The target was an addiction module toxin of the RelE/StbE family, from Leptospiraceae.

Target sequence: MFQIAETETFEEEIKALRLQQRFDKARKTIYSMLKENPYYGKKLKGNYAGLYRYRLGDYRLIYSIDEEEQIVFMLHVVQRKDAY

Starting minibinder sequence: QVRRITRAEYLEEEAALMRRGLRVYREARRRGERMSFDEALQRVNPSRARKAAKQRLEPEVAALYRRYRREAAQ

Structure prediction before any mutation:
Amino acid sequence: MFQIAETETFEEEIKALRLQQRFDKARKTIYSMLKENPYYGKKLKGNYAGLYRYRLGDYRLIYSIDEEEQIVFMLHVVQRKDAY
Amino acid sequence: QVRRITRAEYLEEEAALMRRGLRVYREARRRGERMSFDEALQRVNPSRARKAAKQRLEPEVAALYRRYRREAAQ
Repeated sequence: MFQIAETETFEEEIKALRLQQRFDKARKTIYSMLKENPYYGKKLKGNYAGLYRYRLGDYRLIYSIDEEEQIVFMLHVVQRKDAY
Repeated sequence: QVRRITRAEYLEEEAALMRRGLRVYREARRRGERMSFDEALQRVNPSRARKAAKQRLEPEVAALYRRYRREAAQ
């Protein structure tokens, strides 16, 4: 089972977008799914190839997978219109 | 349960992976194997996209990749 690591940048972006309460409500469900299988998210292409995204309403959580260490790094939050 | 990491700790995780990839690459060359640096990185961590994505979201990781790619070419 994977472990979740939240980067400082991810936390700062959640705060900057005023998503703390919304994300706190969804965190357990999202992290439970990612811990079980982080490949449930959509694999990104182009300049973001190899990163993954998971939906949070009008936003996307951007993360990477370290299969060897069994860690999911939560990296960024972007708006749907900016998600590729 | 959820680990929090600083920006610097995350960058060190990335650098450590690239150093491991460089070791794999150099060991393969010593054995006479043809292996690109990108192949060596994929062997130790399939996070190749993190490097490709980094021009917009993670410029510091992209810089690490370029540094280690240059070292591999020497």

All structures and outcomes here came from computational prediction, and none was measured in an experiment.

The first mutant, Q1E/A49S/A52I/L57N, was a poorer predicted binder than the starting design and could not be placed reliably on the target. Of the binder residues replaced, only Leu57 had made substantial contact, resting against the target's Tyr48, Ile62 and His76. Asparagine is similar in size but polar, so it probably suited this largely hydrophobic patch less well.

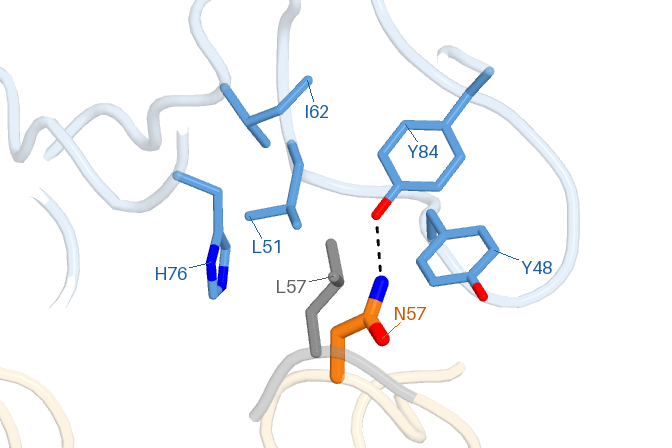
L57N beside target Tyr48, Ile62 and His76, with the old side chain in gray, the new one in orange and target residues in blue. Each close-up shows one of several predicted models, with close polar atoms joined by dashes; a bond that most other predictions lack is treated as absent in the text.

R3E/R56N was predicted to weaken binding greatly and gave no dependable complex. Binder Arg56 had only grazed the target, whereas Arg3 lay in a strand whose backbone hydrogen-bonded to target Ile4 and Glu6. Glutamate can make the same backbone bonds, but its charge may have been unwelcome along this acidic stretch of the target.

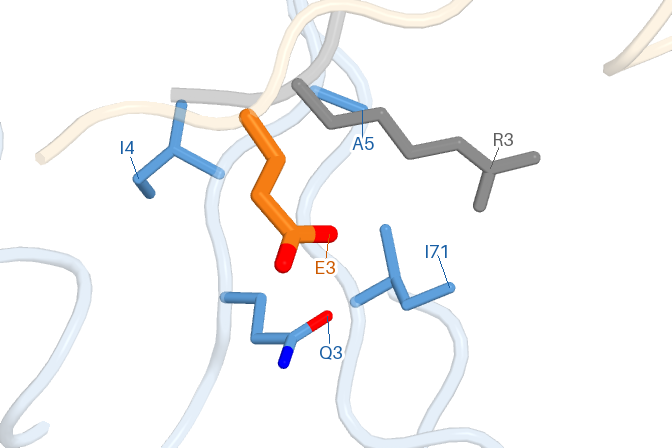
R3E with target Gln3, Ile4 and Ala5.

V2I/R48F was also a much poorer predicted binder, with no clear binding position. The binder's Val2 had nestled against target Glu6 and Tyr31, while its Arg48 had no consistent partner. Isoleucine is only one carbon larger than valine, and the old contacts did not explain so large a loss.

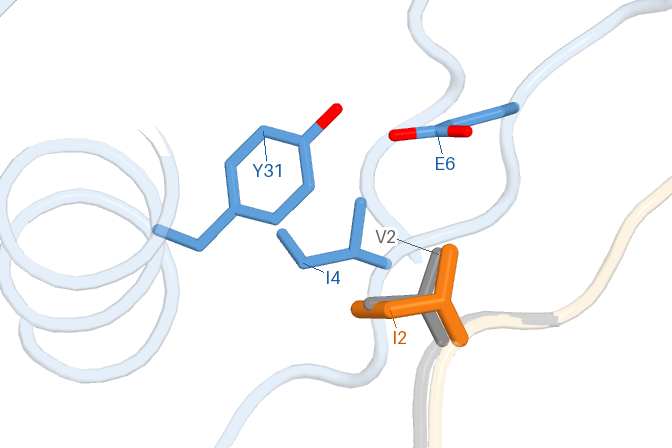
V2I with target Ile4, Glu6 and Tyr31.

With I5S/T6Y, predicted binding fell sharply and the placement was uncertain. Binder Thr6 had been peripheral, but Ile5 had done two jobs: its backbone paired with target Glu6 and Glu8, and its side chain covered target Thr7 and Phe73. Small, polar serine offers little of that packing and favors strands less, which could explain the decline.

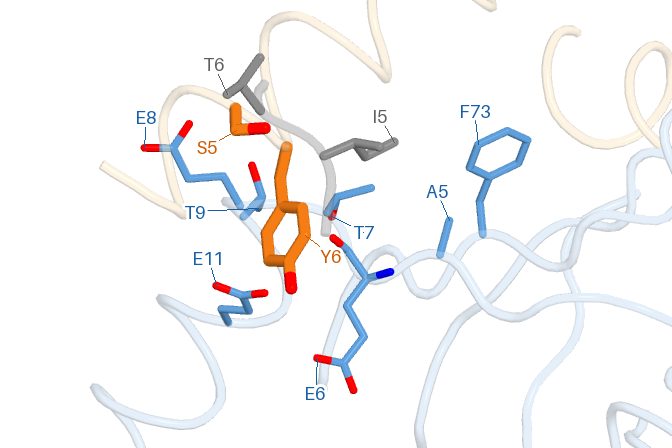
I5S/T6Y overlaid on the earlier design's pose, near target Thr7, Glu8 and Phe73.

R3Q/L57Q was predicted to weaken binding severely, so the starting design remained the best so far. No trustworthy complex emerged. As in the first mutant, a polar amide replaced the binder leucine facing target Tyr48 and Ile62, although the simultaneous change in the binder's strand may also have mattered.

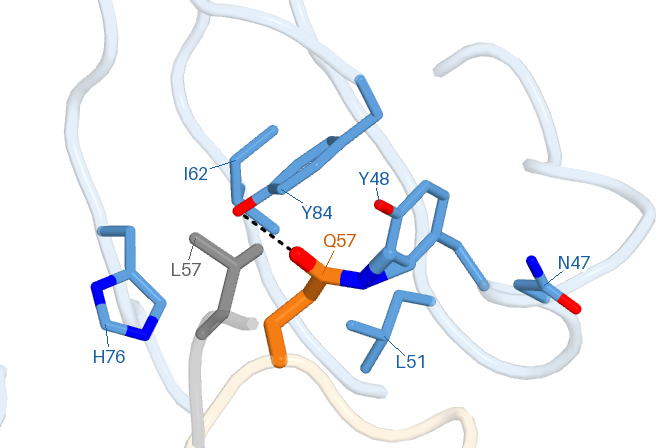
L57Q with target Tyr48, Ile62 and His76.

R7D/E13D/E14Q/L57F was predicted to strengthen binding and became the best design so far. In the binder's loop, Phe57 kept leucine's packing partners and also reached target Leu51 and Tyr84, suggesting that a broad aromatic ring filled the patch better. At the start of the binder's first helix, Asp7 gave up arginine's salt bridges to target Glu8 and Glu12 but hydrogen-bonded to the backbone of Glu8 and Thr9, a role that suits a short carboxylate.

Farther along that helix, Asp13 newly touched target Asp66 and Phe73, Gln14 brushed target Ser64, and the unchanged Tyr10 gained a hydrogen bond to that serine. Both new aspartates sat near negative target residues, so the overall gain need not mean that every mutation helped.

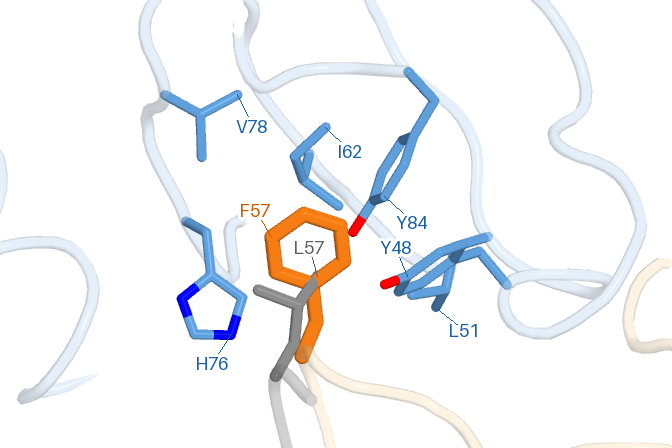
L57F among target Tyr48, Leu51, Ile62, His76 and Tyr84.

Built on that design, R3L/D7R/Q14A/R56G left predicted binding about the same and was not kept. Binder Leu3 preserved the strand pairing, Arg7 recovered its salt bridges, and Gly56 traded packing against target Tyr48 for a backbone bond to target Asn47. The binder also shifted: its Ala14 had no lasting contact, and its Tyr10 lost the bond to target Ser64. Gains and losses may have cancelled.

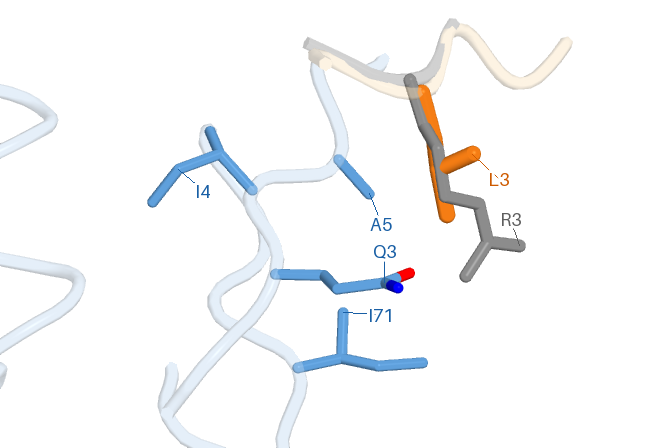
R3L with target Gln3, Ile4 and Ala5.

K54L/F57L was a poorer predicted binder than the best design so far. Binder position 54 lost only a glancing contact, but Leu57 merely skimmed target Leu51 where phenylalanine had engaged the whole patch. The binder's nearby Gln55 also let go of target Tyr48 and Ala49, suggesting that the ring had helped seat the surrounding loop.

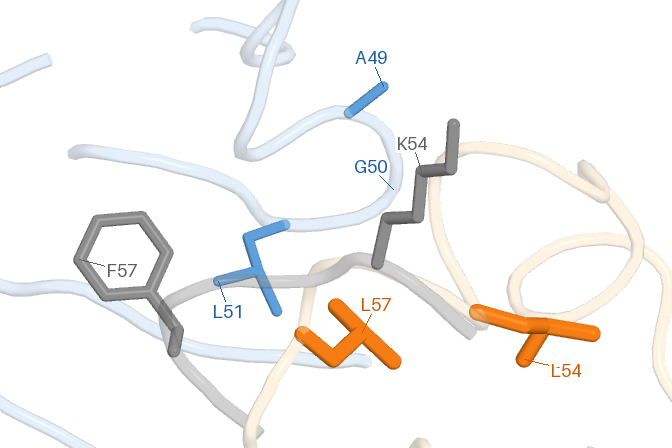
K54L/F57L near target Ala49, Gly50 and Leu51, with the old binder overlaid on the new pose.

A large drop in predicted binding followed D7E/D13G/S47R/R48I, leaving no reliable arrangement to inspect. Binder Ser47 had fitted among target Tyr39, Tyr52, Ile65 and Glu67, where arginine may have been too bulky. In the binder's helix, the longer Glu7 might have missed aspartate's hydrogen bonds, while Gly13 removed a side chain that had touched target Phe73.

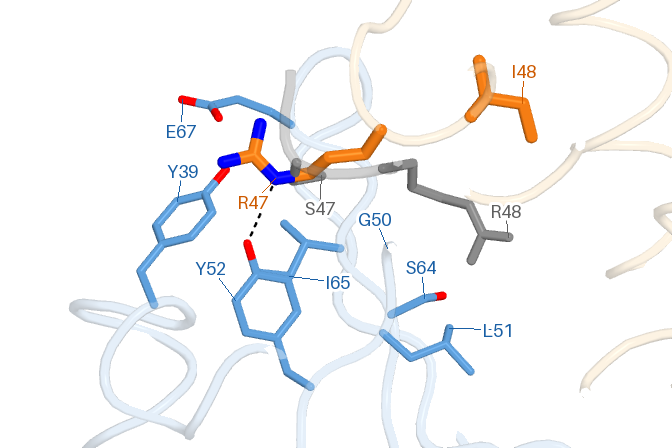
S47R/R48I with target Tyr39, Tyr52, Ser64, Ile65 and Glu67.

R3L/R50G was a better predicted binder, and both mutations were carried forward. Binder Leu3 retained the backbone bonds to target Ile4 and Glu6 and lay against target Gln3 as well as Ala5, while binder Val2 gained contact with target Ile4. This suggested a snugger strand. Binder position 50 had no regular contact before or after, but glycine could have let its loop adjust. Since R3L had earlier appeared in a neutral mutant, leucine could not take sole credit.

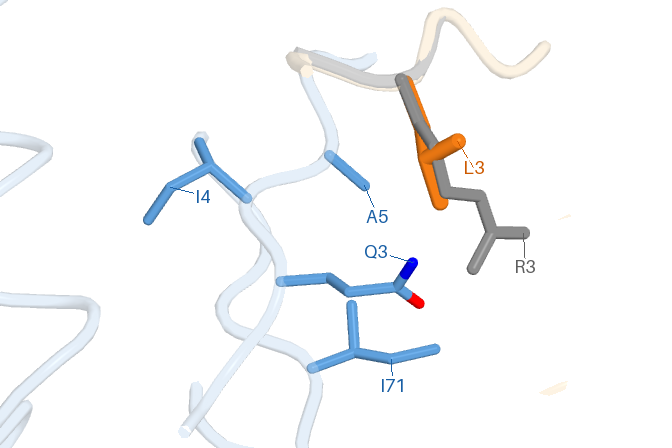
R3L alongside target Gln3, Ile4, Ala5 and Ile71.

Against this new best design, R4W/R56Y was predicted to weaken binding. Binder Trp4 touched target Glu8 and hydrogen-bonded to Glu11, but could not replace arginine's salt bridge to the latter. Binder Tyr56 added packing against target Tyr48 while losing a backbone bond to target Asn47. The added aromatic surface apparently did not repay the lost polar interactions.

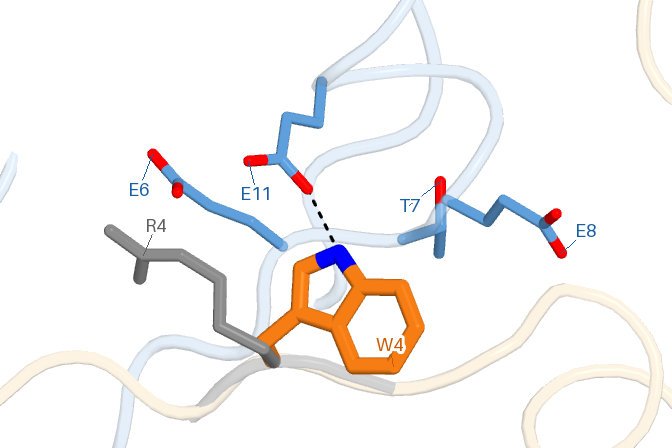
R4W with target Glu8 and Glu11.

L3N/Q55M also lowered predicted affinity. Binder Asn3 kept the strand's backbone bonds but lost leucine's contact with target Gln3. Binder Met55 lay along target Ala49, Gly50 and Leu51, without glutamine's contact with target Tyr48 or its hydrogen bond to the target's Ala49 backbone. Methionine's side chain cannot donate such a bond, though either mutation could have been responsible.

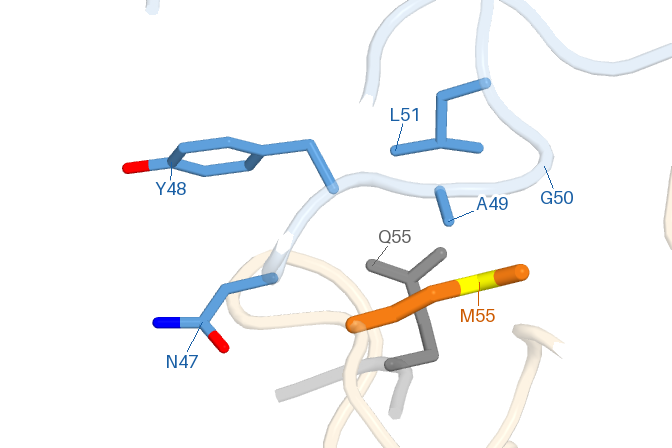
Q55M with target Tyr48, Ala49, Gly50 and Leu51.

V2H/D7Y/P46K/F57L was a far poorer predicted binder, and its position on the target was unresolved. It altered several contact points together: binder Val2 against target Tyr31, binder Asp7 at the backbone of target Glu8 and Thr9, binder Pro46 against target Glu67, and the ring in the hydrophobic patch. Their separate costs could not be distinguished.

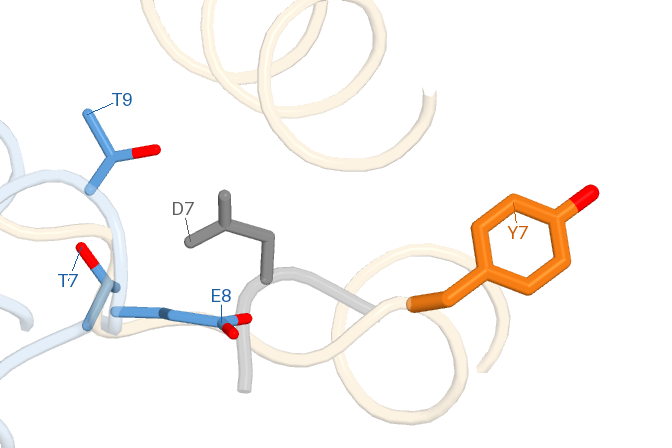
D7Y overlaid on the earlier design's pose, beside target Thr7, Glu8 and Thr9.

L3R/N45F/K51R/F57M was predicted to weaken binding. Binder Met57 still covered the hydrophobic patch, so the visible losses lay elsewhere. Binder Phe45 lacked asparagine's hydrogen bonds to the backbone of target Ile65 and Glu67, while the binder's Arg51 and Arg3 lost touch with target Ala49 and Gln3, respectively. A small polar side chain seemed the better match at position 45.

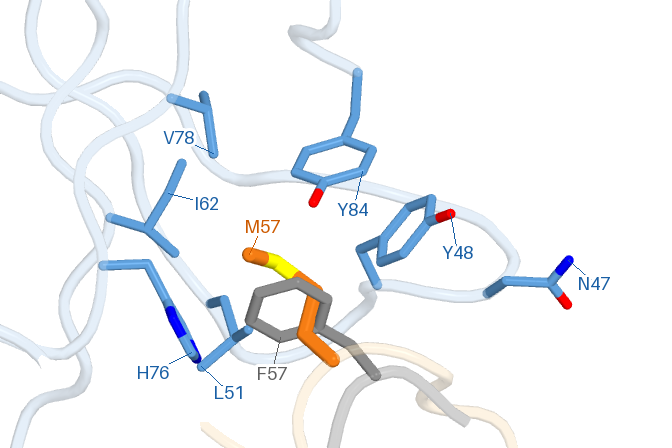
F57M among target Tyr48, Leu51, Ile62, His76 and Tyr84.

R20H/K54H improved predicted binding and became the best design so far. In the binder's helix, His20 replaced a salt bridge to target Glu68 with a hydrogen bond, and Leu17 came into contact with the same glutamate. In its loop, His54 settled against target Leu51, where lysine had only grazed target Gly46 and Asn47. The compact rings may have allowed a closer fit than the long, flexible side chains did.

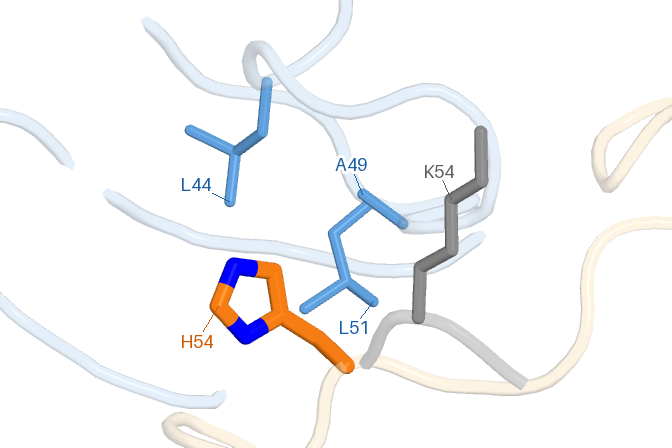
K54H near target Leu44, Ala49 and Leu51, with the old binder overlaid on the new pose.

Made from that design, H20Y/E58Q was a much poorer predicted binder. Binder Tyr20 lost the hydrogen bond to target Glu68, and binder Leu17 parted from that residue too, perhaps because tyrosine was too large. Binder Gln58 gave up glutamate's contact with target Leu51, and the neighboring Phe57 lost target Leu44. Both the helix and the loop had therefore shed contacts.

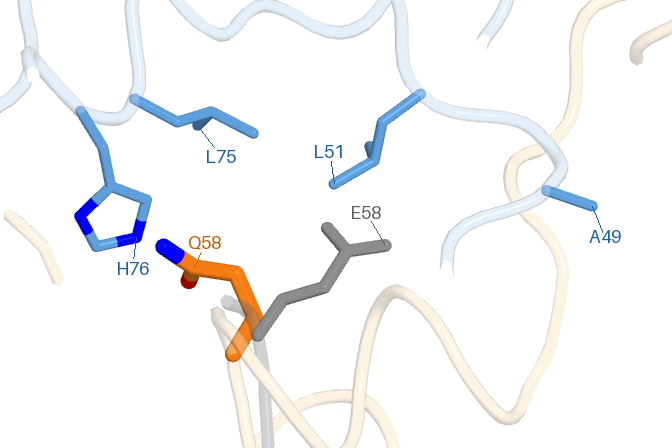
E58Q with target Leu51 and Leu75.

D7R/D13E/Q14E/F57L was predicted to weaken binding greatly and yielded no convincing complex. It restored four starting residues, removing binder Asp7 from the target's backbone, Asp13 from target Phe73, and Phe57 from a patch that now included target Leu44 and Val78. The four earlier mutations evidently still mattered as a group.

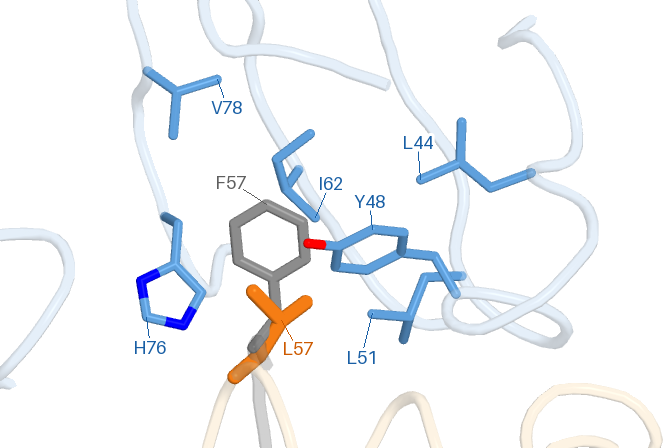
F57L among target Leu44, Leu51, Ile62, His76 and Val78.

For R4H/Y10T, predicted binding was far weaker, with no dependable placement. Histidine, short and usually neutral, was unlikely to maintain binder Arg4's salt bridge to target Glu11. Threonine probably lacked the reach of binder Tyr10, which had spanned target Thr7, Phe73 and Leu75 while hydrogen-bonding to target Ser64.

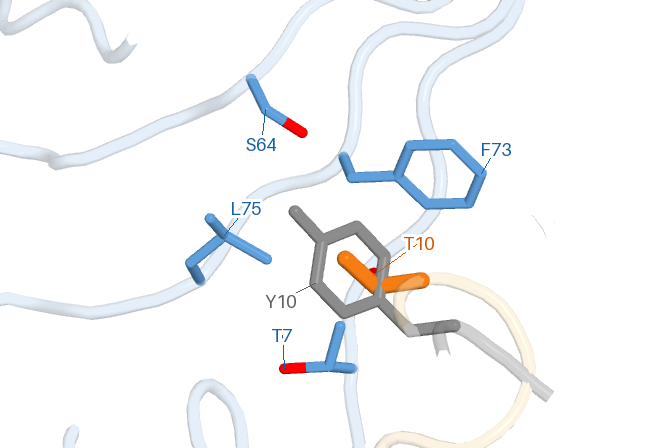
Y10T overlaid on the earlier design's pose, with target Thr7, Ser64, Phe73 and Leu75.

I5N/Y10Q/A52S/E58L was likewise a far poorer predicted binder without a well-defined complex. Binder Ile5 and Tyr10 had jointly covered target Thr7 and Phe73, and replacing both with polar amides plausibly broke up that hydrophobic cluster. Binder Ala52 had no stable partner, though changing Glu58 beside target Leu51 may have added to the loss.

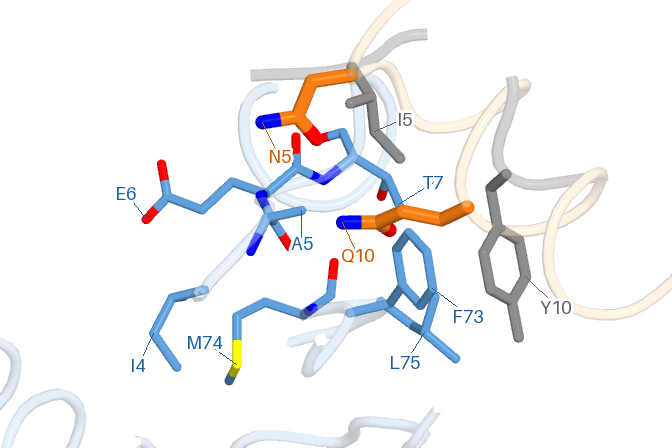
I5N/Y10Q overlaid on the earlier design's pose, with target Ala5, Thr7, Phe73 and Leu75.

The best design overall carried R3L/R7D/E13D/E14Q/R20H/R50G/K54H/L57F and was a far better predicted binder than the starting design.

Final sequence: QVLRITDAEYLEDQAALMRHGLRVYREARRRGERMSFDEALQRVNPSRAGKAAHQRFEPEVAALYRRYRREAAQ

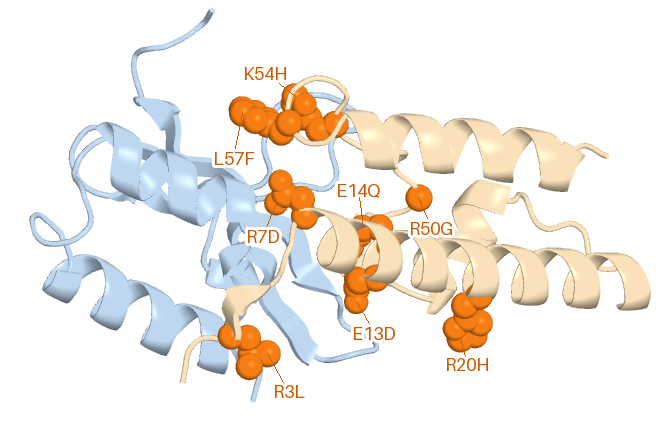
The whole final complex, with the target in pale blue, the binder in pale orange and side chains that differ from the start as orange spheres.

Taken together, the predictions favored a binder strand paired with the backbone of target Ile4, Glu6 and Glu8, carrying hydrophobic Val2, Leu3 and Ile5 and a positive Arg4 facing target Glu11. In the binder's helix, they favored a short hydrogen-bond acceptor at position 7, tyrosine at 10 over target Phe73 and Leu75, aspartate at 13, and histidine at 20 to meet target Glu68. In its loop, they favored small polar Asn45 and Ser47 along the backbone around target Ile65, His54 against target Leu51, and phenylalanine at 57 in the patch around target Leu51, Ile62 and His76.

The predictions disfavored polar amides at binder positions 3 and 57, smaller polar residues at 5 and 10, loss of the positive charge at 4, tyrosine at 20, and bulky replacements at 45 and 47. Because every mutant combined several mutations, each of these preferences remained an inference.